The binder covered a patch of a polyketide cyclase from Pseudomonadota where one helix runs beside several loops. Prolines, methionines and other nonpolar residues make up much of this surface, with acidic side chains and glutamines alongside. All structures and binding outcomes here were computed, and none came from an assay.

Target: MGNMNLKIQRDFDFPIARVWDVLGDFGNIGWGAPGIQVDQIGTGPGMTRRLHMPGMEPIDEVLEAIDHSARRFSYTIPRGMPMPITNYRAEVELESLGDDRCRVHWGAVGDATGDFTGEQAAEILNGAYAQMLDALNAHLSQG

Starting design, a 73-residue minibinder: PIDLSRLATGGIEKIYNRVLERIEEAESKEEAIAFLEYMIDEVEEYARENGDNSPEIRLLLKMLRRLLEYVRQ

Here is the predicted structure of the unmutated complex.
Amino acid sequence: MGNMNLKIQRDFDFPIARVWDVLGDFGNIGWGAPGIQVDQIGTGPGMTRRLHMPGMEPIDEVLEAIDHSARRFSYTIPRGMPMPITNYRAEVELESLGDDRCRVHWGAVGDATGDFTGEQAAEILNGAYAQMLDALNAHLSQG
Amino acid sequence: PIDLSRLATGGIEKIYNRVLERIEEAESKEEAIAFLEYMIDEVEEYARENGDNSPEIRLLLKMLRRLLEYVRQ
């Protein structure tokens, strides 16, 4: 296990199936990456969502595994990771809290790079995760 | 207007995206460069004035400097 570890959770006031319809559609990340060109390469495990940001090489996020019945998926970022982390692997899992609520669990491991410690890299990742979950909530609230 | 007070709370992606939007609105390469140089100075001054050398600020500055190099070519 690398020196960067993060595990967070957040509750949503939406049925678990609605949240999974968004998160389990791996190639559709526009709700969390507005204004970013995203290419979907392939389908199912092994597929890539490639995010293009001006001035940076593309970010390749690769679906490792997905289980729709357990509402869980894992992914890696083999190329283009903008944060000071290599060997990044993340897992997302949903937990029902009743008919109208659920909990998103989001964890990751990796190795901090550059002059960042594992704790510092995890702090950066935590902020990015919080921002993504805020975007998810906003997206779900619209419709 | 870009709100730097959010840097300590994990807002670097929002700030970077706002910078990208402003770069896309620039009327010239020179205007985009000037804006990026201004933003880097503002982030550095914010960090200095608030005694804040968080890893998020360090990463944001690295990203902005990289973007500046991209725009300059």
């Amino acid at each position: 296990m690398g020196n960067m570890n993060l595990k967070i959770q957040r509750d949503f006031d939406f049925p678990i199936a609605r949240v999974w319809d968004v998160l389990g559609d791996f190639g559709n990340i526009g709700w969390g990456a507005p204004g970013i060109q995203v290419d979907q390469i392939g389908t199912g495990p092994g597929m890539t969502r490639r995010l293009h940001m001006p001035g940076m090489e593309p970010i390749d996020e690769v679906l490792e595994a997905i289980d729709h019945s357990a509402r869980r998926f894992s992914y890696t970022i083999p190329r283009g990771m903008p944060m000071p982390i290599t060997n990044y692997r993340a897992e997302v899992e949903l937990e029902s809290l009743g008919d109208d609520r659920c909990r998103v669990h989001w964890g990751a491991v990796g190795d901090a790079t550059g002059d960042f410690t594992g704790e510092q890299a995890a702090e950066i990742l935590n902020g990015a995760y919080a921002q993504m979950l805020d975007a998810l909530n906003a997206h779900l609230s619209q419709g | 207007p870009i709100d730097l007070s959010r840097l300590a709370t994990g807002g670097i992606e929002k700030i970077y995206n706002r910078v990208l939007e402003r770069i896309e609105e620039a009327e010239s390469k020179e205007e985009a460069i000037a804006f990026l140089e201004y933003m880097i100075d503002e982030v550095e001054e914010y960090a200095r004035e608030n005694g804040d050398n968080s890893p998020e600020i360090r990463l944001l500055l690295k990203m902005l400097r990289r973007l500046l190099e991209y725009v300059r070519q």

## Trial 1: R58Q

Binder R58, in helix 4, formed a salt bridge with target D115, hydrogen-bonded to its backbone and lay against F116. My read on R58Q was a probable loss in predicted affinity. No reliable pose emerged. Glutamine is shorter and neutral, so losing the salt bridge was a plausible cause.

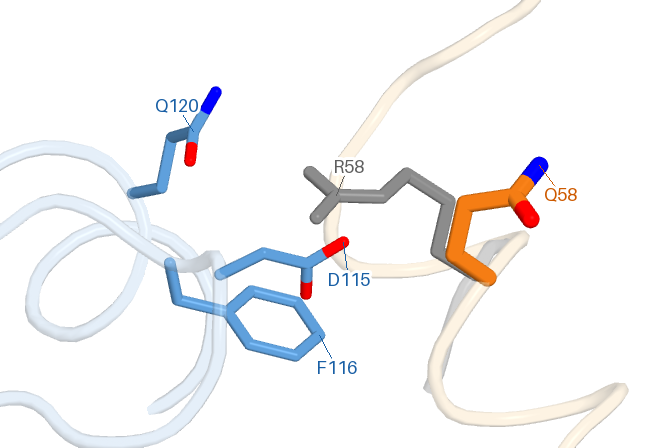
R58Q overlaid on the earlier pose near target D115, F116 and Q120, with the old side chain gray, the new one orange and target residues blue. Throughout, dashed lines are the polar contacts of just the one model drawn; some don't hold up in repeat predictions, and the text doesn't count them.

## Trial 2: K14R

Binder K14, in helix 2, rested against target Q131. When arginine was introduced, the modelled complex was weaker and its pose uncertain. The charge was preserved, and the contacts offered no explanation.

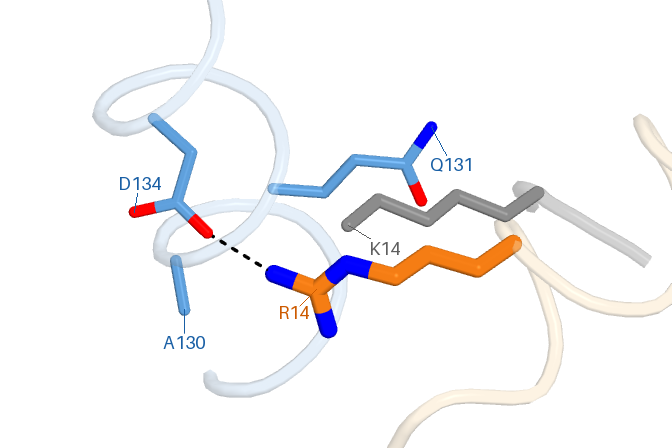
K14R near target A130, Q131 and D134.

## Trial 3: G10F

G10, in a binder loop, only grazed target G127 and Q131. The binder with G10F was expected to bind less avidly than the running best. It had no dependable pose, perhaps because a ring needed more room than the target helix allowed.

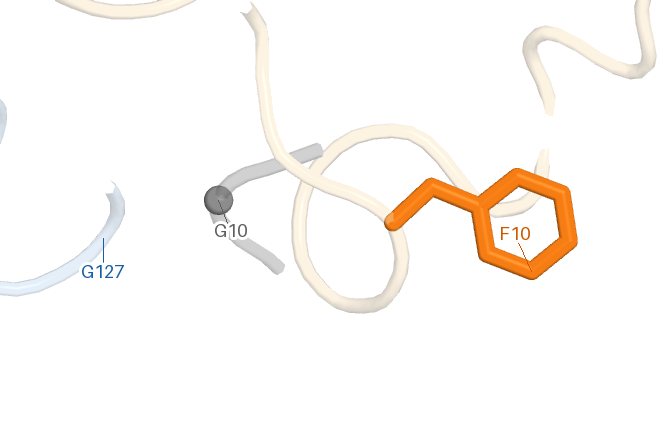
G10F overlaid on the earlier pose near target G127.

## Trial 4: K14T+R58Y+L67W

Binder K14 touched target Q131, R58 paired with D115, and L67 in helix 4 brushed G55. This variant came out likely looser in the prediction, with no trustworthy placement. The salt bridge was again forfeited, but any of the replacements could have contributed.

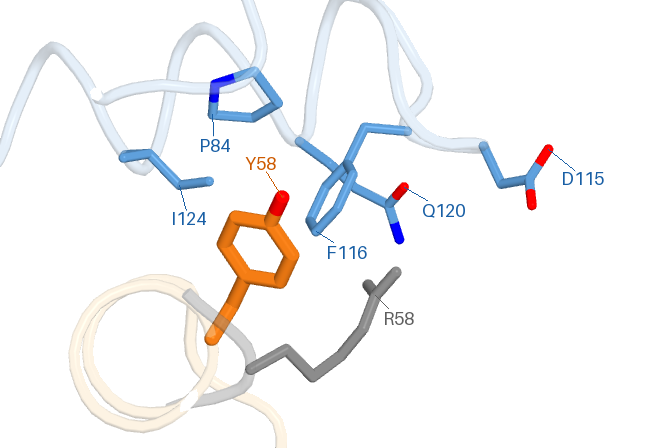
R58Y near target P84, D115, F116, Q120 and I124.

## Trial 5: G10Y

Tyrosine replaced the binder glycine that skimmed target G127 and Q131. After G10Y, predicted affinity was lower and the pose unresolved. Both aromatic results suggested that this loop needed glycine's small size or backbone freedom.

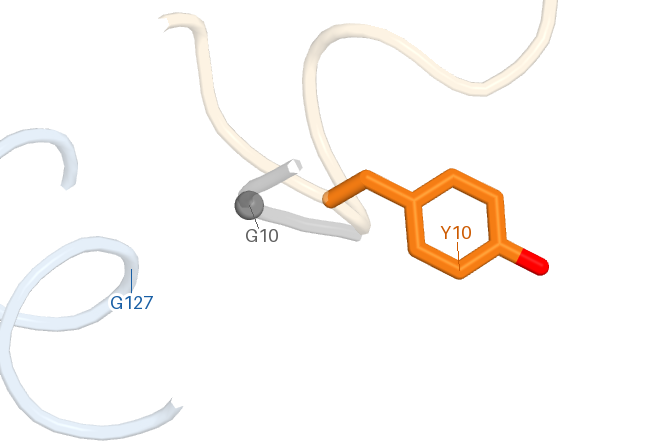
G10Y near target G127.

## Trial 6: E13F+R66G

Binder E13, in helix 2, had no lasting target contact, while R66, in helix 4, grazed target G55 and M56. I read this pair as a large gain in predicted affinity, and it became the running best.

F13 nestled against target P82, M83, I124 and A128, while G66 just reached G55. The pose shifted: binder I12 met target I124, binder N17 and L20 met P34, and binder P55 left Q120, E123 and I124. A ring plausibly suited that nonpolar patch better than a carboxylate, and removing arginine may have allowed a closer approach. The two effects could not be separated.

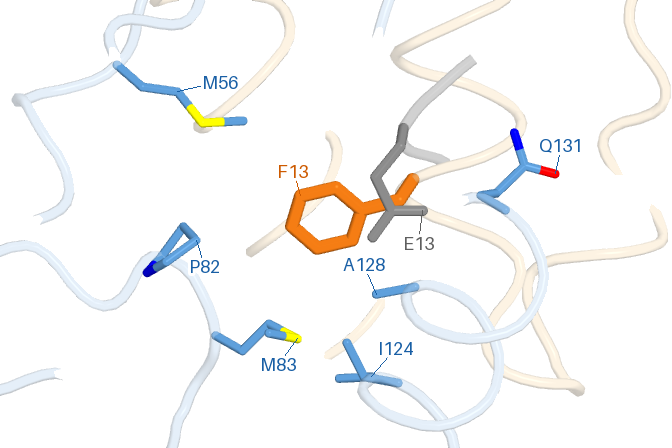
E13F near target M56, P82, M83, I124, A128 and Q131.

## Trial 7: A8M

Binder A8, in helix 1, lightly touched target E123. With methionine introduced, the modelled complex was about as tight as before, so A8 stayed. M8 found no steady partner, and target I124 traded binder I12 for E56. The longer side chain apparently added nothing useful.

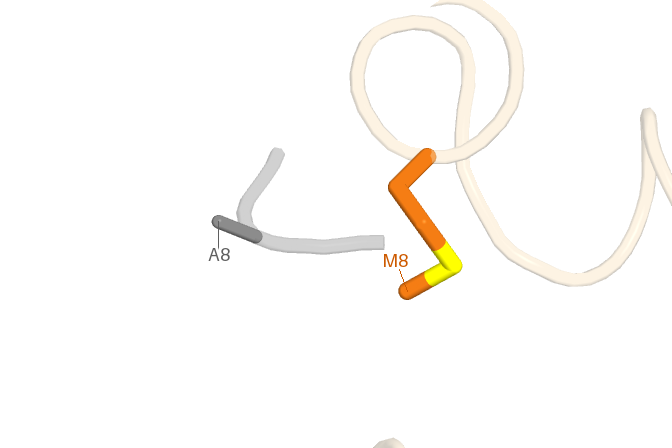
A8M with the old binder overlaid on the new pose and no target residue close enough to draw.

## Trial 8: L20V

Binder L20, in helix 2, sat against target P34 and P54. The binder with L20V was predicted to bind more avidly and became the running best. Valine kept both proline contacts, and binder E56 gained one with target I124. A shorter nonpolar side chain may have let the helix settle more comfortably against these loops.

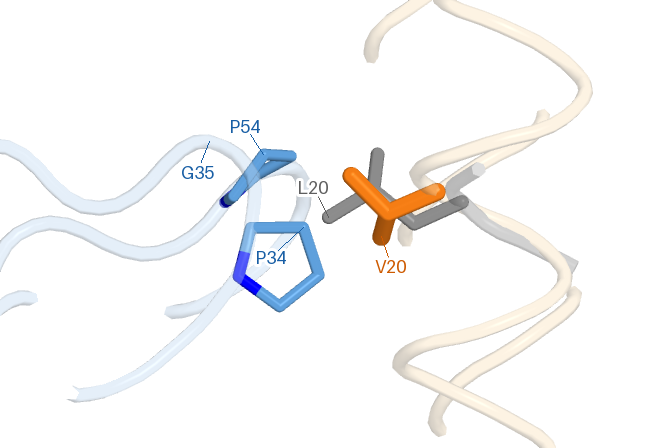
L20V near target P34, G35 and P54.

## Trial 9: G66A

Binder G66 made only glancing contact with target G55. The alanine variant was computed to be far looser than the running best and was dropped. A66 had no steady contact, and binder N17, V20 and E21 all lost target P34. Binder P55 moved onto target E123 and I124, and E56 onto E123. Even a methyl group seemed enough to tip the binder back toward its starting pose, although alanine usually stabilizes helices better than glycine.

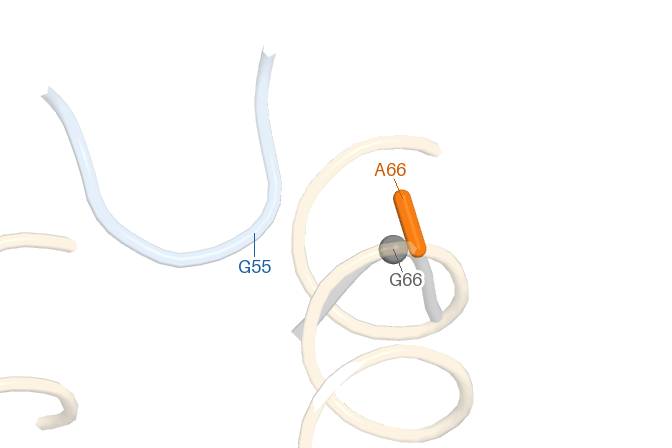
G66A near target G55, with the old binder overlaid on the new pose.

## Trial 10: F13E+E56Y+L67R

Binder F13 lay against target M83 and A128, E56 touched I124 near the like-charged E123, and L67 rested on P54. After these replacements, predicted affinity was much lower, and no credible pose remained. Putting charges at two nonpolar contacts probably hurt, though no single replacement could be blamed.

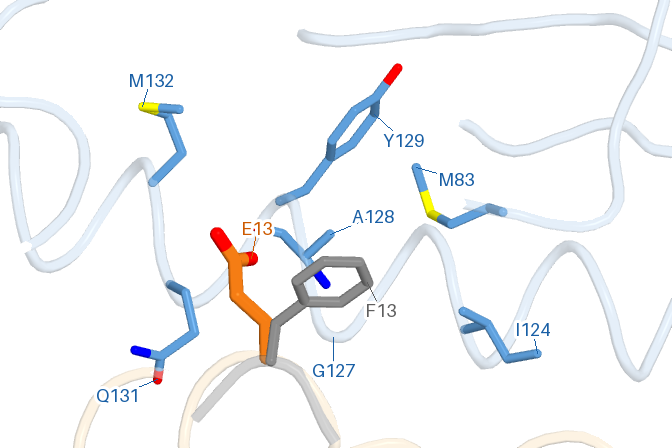
F13E overlaid on the earlier pose amid target residues including M83, I124, A128 and Q131.

## Trial 11: A32K+E56K+M63F

Binder A32, in helix 3, had no regular target partner. In helix 4, E56 touched target I124 near E123, and M63 leaned on M56. My read was a probable gain in predicted affinity, and all three replacements were carried forward.

K32 stayed out of contact, K56 brushed target F116 and I124, and F63 reached P82 as well as M56. Relief of charge repulsion near E123 and broader nonpolar packing were both plausible reasons, but neither was tested alone.

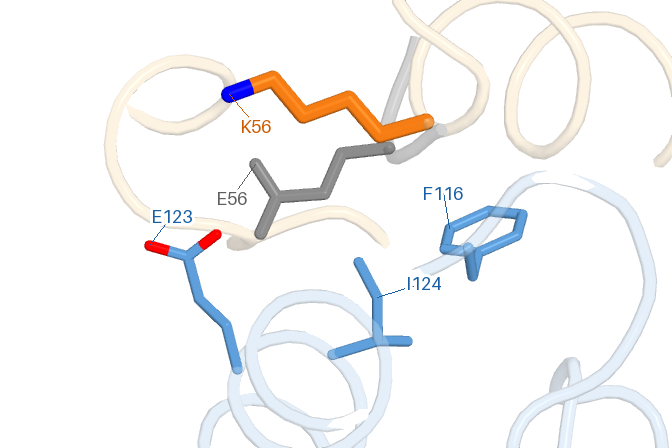
E56K near target F116, E123 and I124.

## Trial 12: T9H

Binder T9, in helix 1, grazed target E123. When histidine took its place, the modelled complex was weaker, so T9 remained. H9 touched E123 just as lightly, and binder L59 gained contact with target I124. These contacts did not explain the loss.

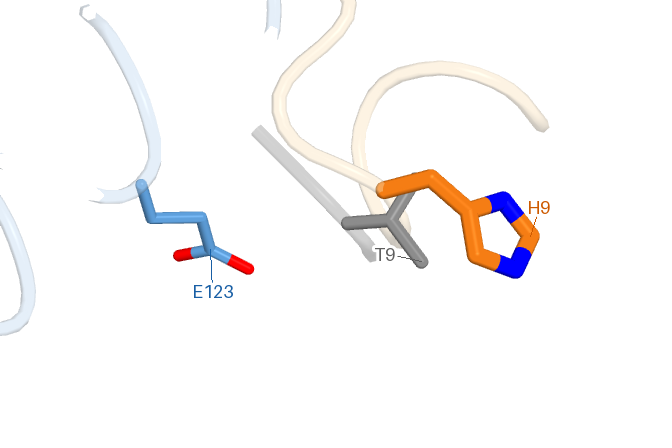
T9H near target E123.

## Trial 13: K14Q+R18Q+E21A

Along binder helix 2, K14 touched target Q131, R18 had no steady partner, and E21 met P34. This variant was expected to bind about as avidly as the running best and was not kept. Q14 only brushed Q131, Q18 remained free, and A21 still met P34. Binder N17 lost its hydrogen bond to Q131, which suggested that the bond was dispensable or its loss was offset.

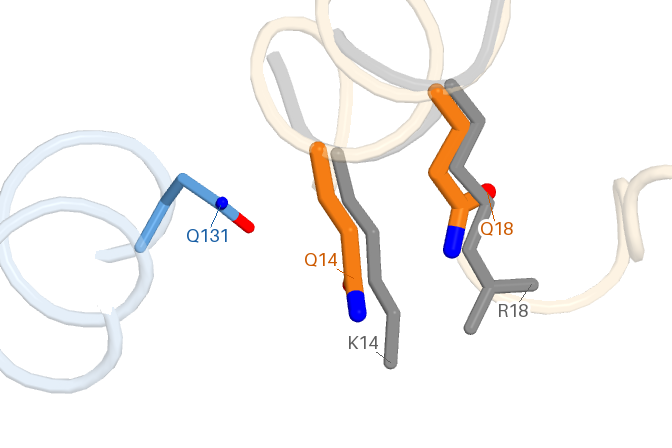
K14Q and R18Q near target Q131.

## Trial 14: F63I+Y70R

Binder F63 covered target M56 and P82, while Y70, also in helix 4, lay over P54 and G55. The prediction put this variant far looser than the running best. I63 lost steady contact, and R70 kept only G55. Across the interface, binder K14 left target Q131, and N17 and V20 left P34. One or both rings probably helped seat the whole binder.

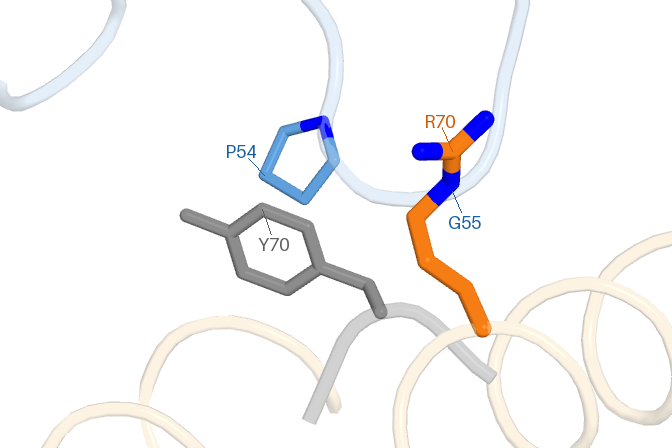
Y70R near target P54 and G55.

## Trial 15: A26M

A26, in a binder loop, made no consistent target contact. After A26M, predicted affinity was essentially unchanged, and alanine stayed. Methionine found no partner either, presumably because this position lay outside the interface.

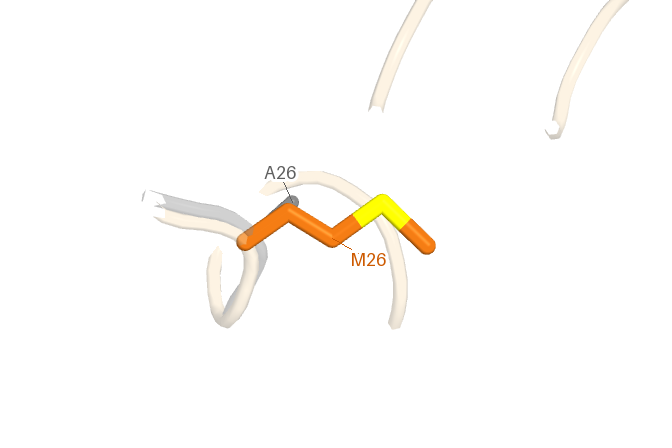
A26M, with no target residue close enough to draw.

## Trial 16: K14Y

Binder K14 still rested on target Q131. I read K14Y as a probable gain in predicted affinity, and it became the running best. Y14 kept the contact, and binder R18 gained a hydrogen bond to Q131. The flat ring may have supported the glutamine's amide better than a flexible chain could.

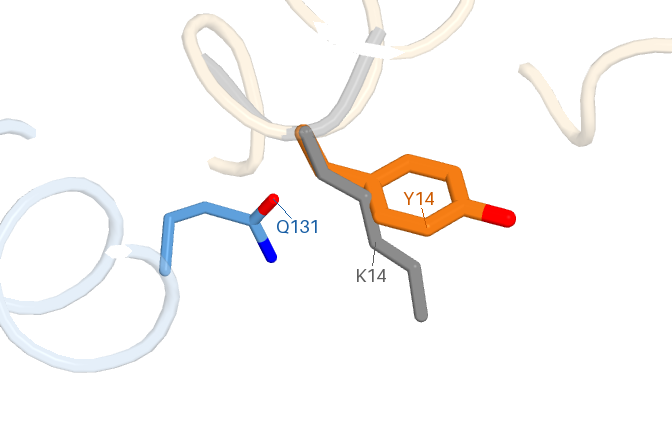
K14Y near target Q131.

## Trial 17: L67I

Binder L67 sat against target P54. With isoleucine introduced, the modelled complex was about as tight, so leucine was retained. I67 only skimmed target P54 and G55, binder V20 gained P54, and F13 lost P82. These small changes apparently balanced out.

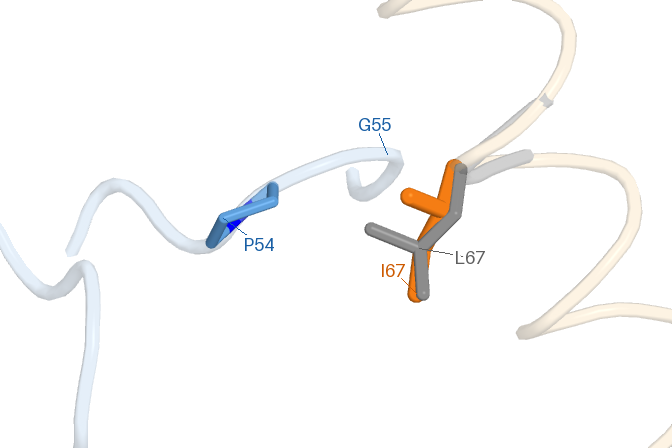
L67I near target P54 and G55.

## What the target wants

The best design overall came from trial 16 and carried E13F+K14Y+L20V+A32K+E56K+M63F+R66G. It was predicted to bind far better than the start, with a confidently modelled interface.

Final design: PIDLSRLATGGIFYIYNRVVERIEEAESKEEKIAFLEYMIDEVEEYARENGDNSPKIRLLLKFLRGLLEYVRQ

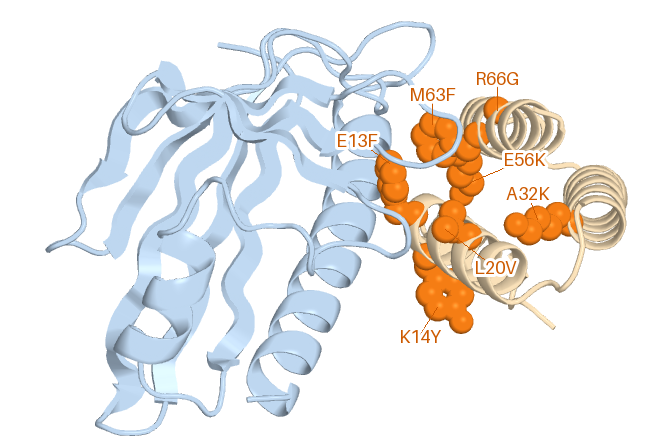
The final complex, with the target pale blue, the binder pale orange and side chains that differ from the start shown as orange spheres.

The predictions favored nonpolar coverage from binder helices 2 and 4. Binder F13 lay on target P82, M83 and A128, F63 on M56 and P82, and Y70 on P54 and G55, although these rings were only tested in combined replacements. Single replacements supported a compact valine at binder position 20 against target P34 and tyrosine at 14 against Q131. Leucine or isoleucine served at 67, by target P54. Binder I12, Y16 and L59, never varied, covered target I124, M53 and M56, and F116, respectively.

Among polar contacts, the predictions favored keeping binder R58 paired with target D115 and, less certainly, avoiding an acid at 56 near E123. Binder N17 and R18 hydrogen-bonded to target Q131, and E24 to the backbone of G35.

The predictions argued against rings at binder position 10, even alanine in place of glycine at 66, histidine at 9 and arginine at 14. Variants that put charges on the nonpolar contacts at 13, 67 or 70 also fared poorly, and extra bulk at 8 or 26 brought no predicted benefit.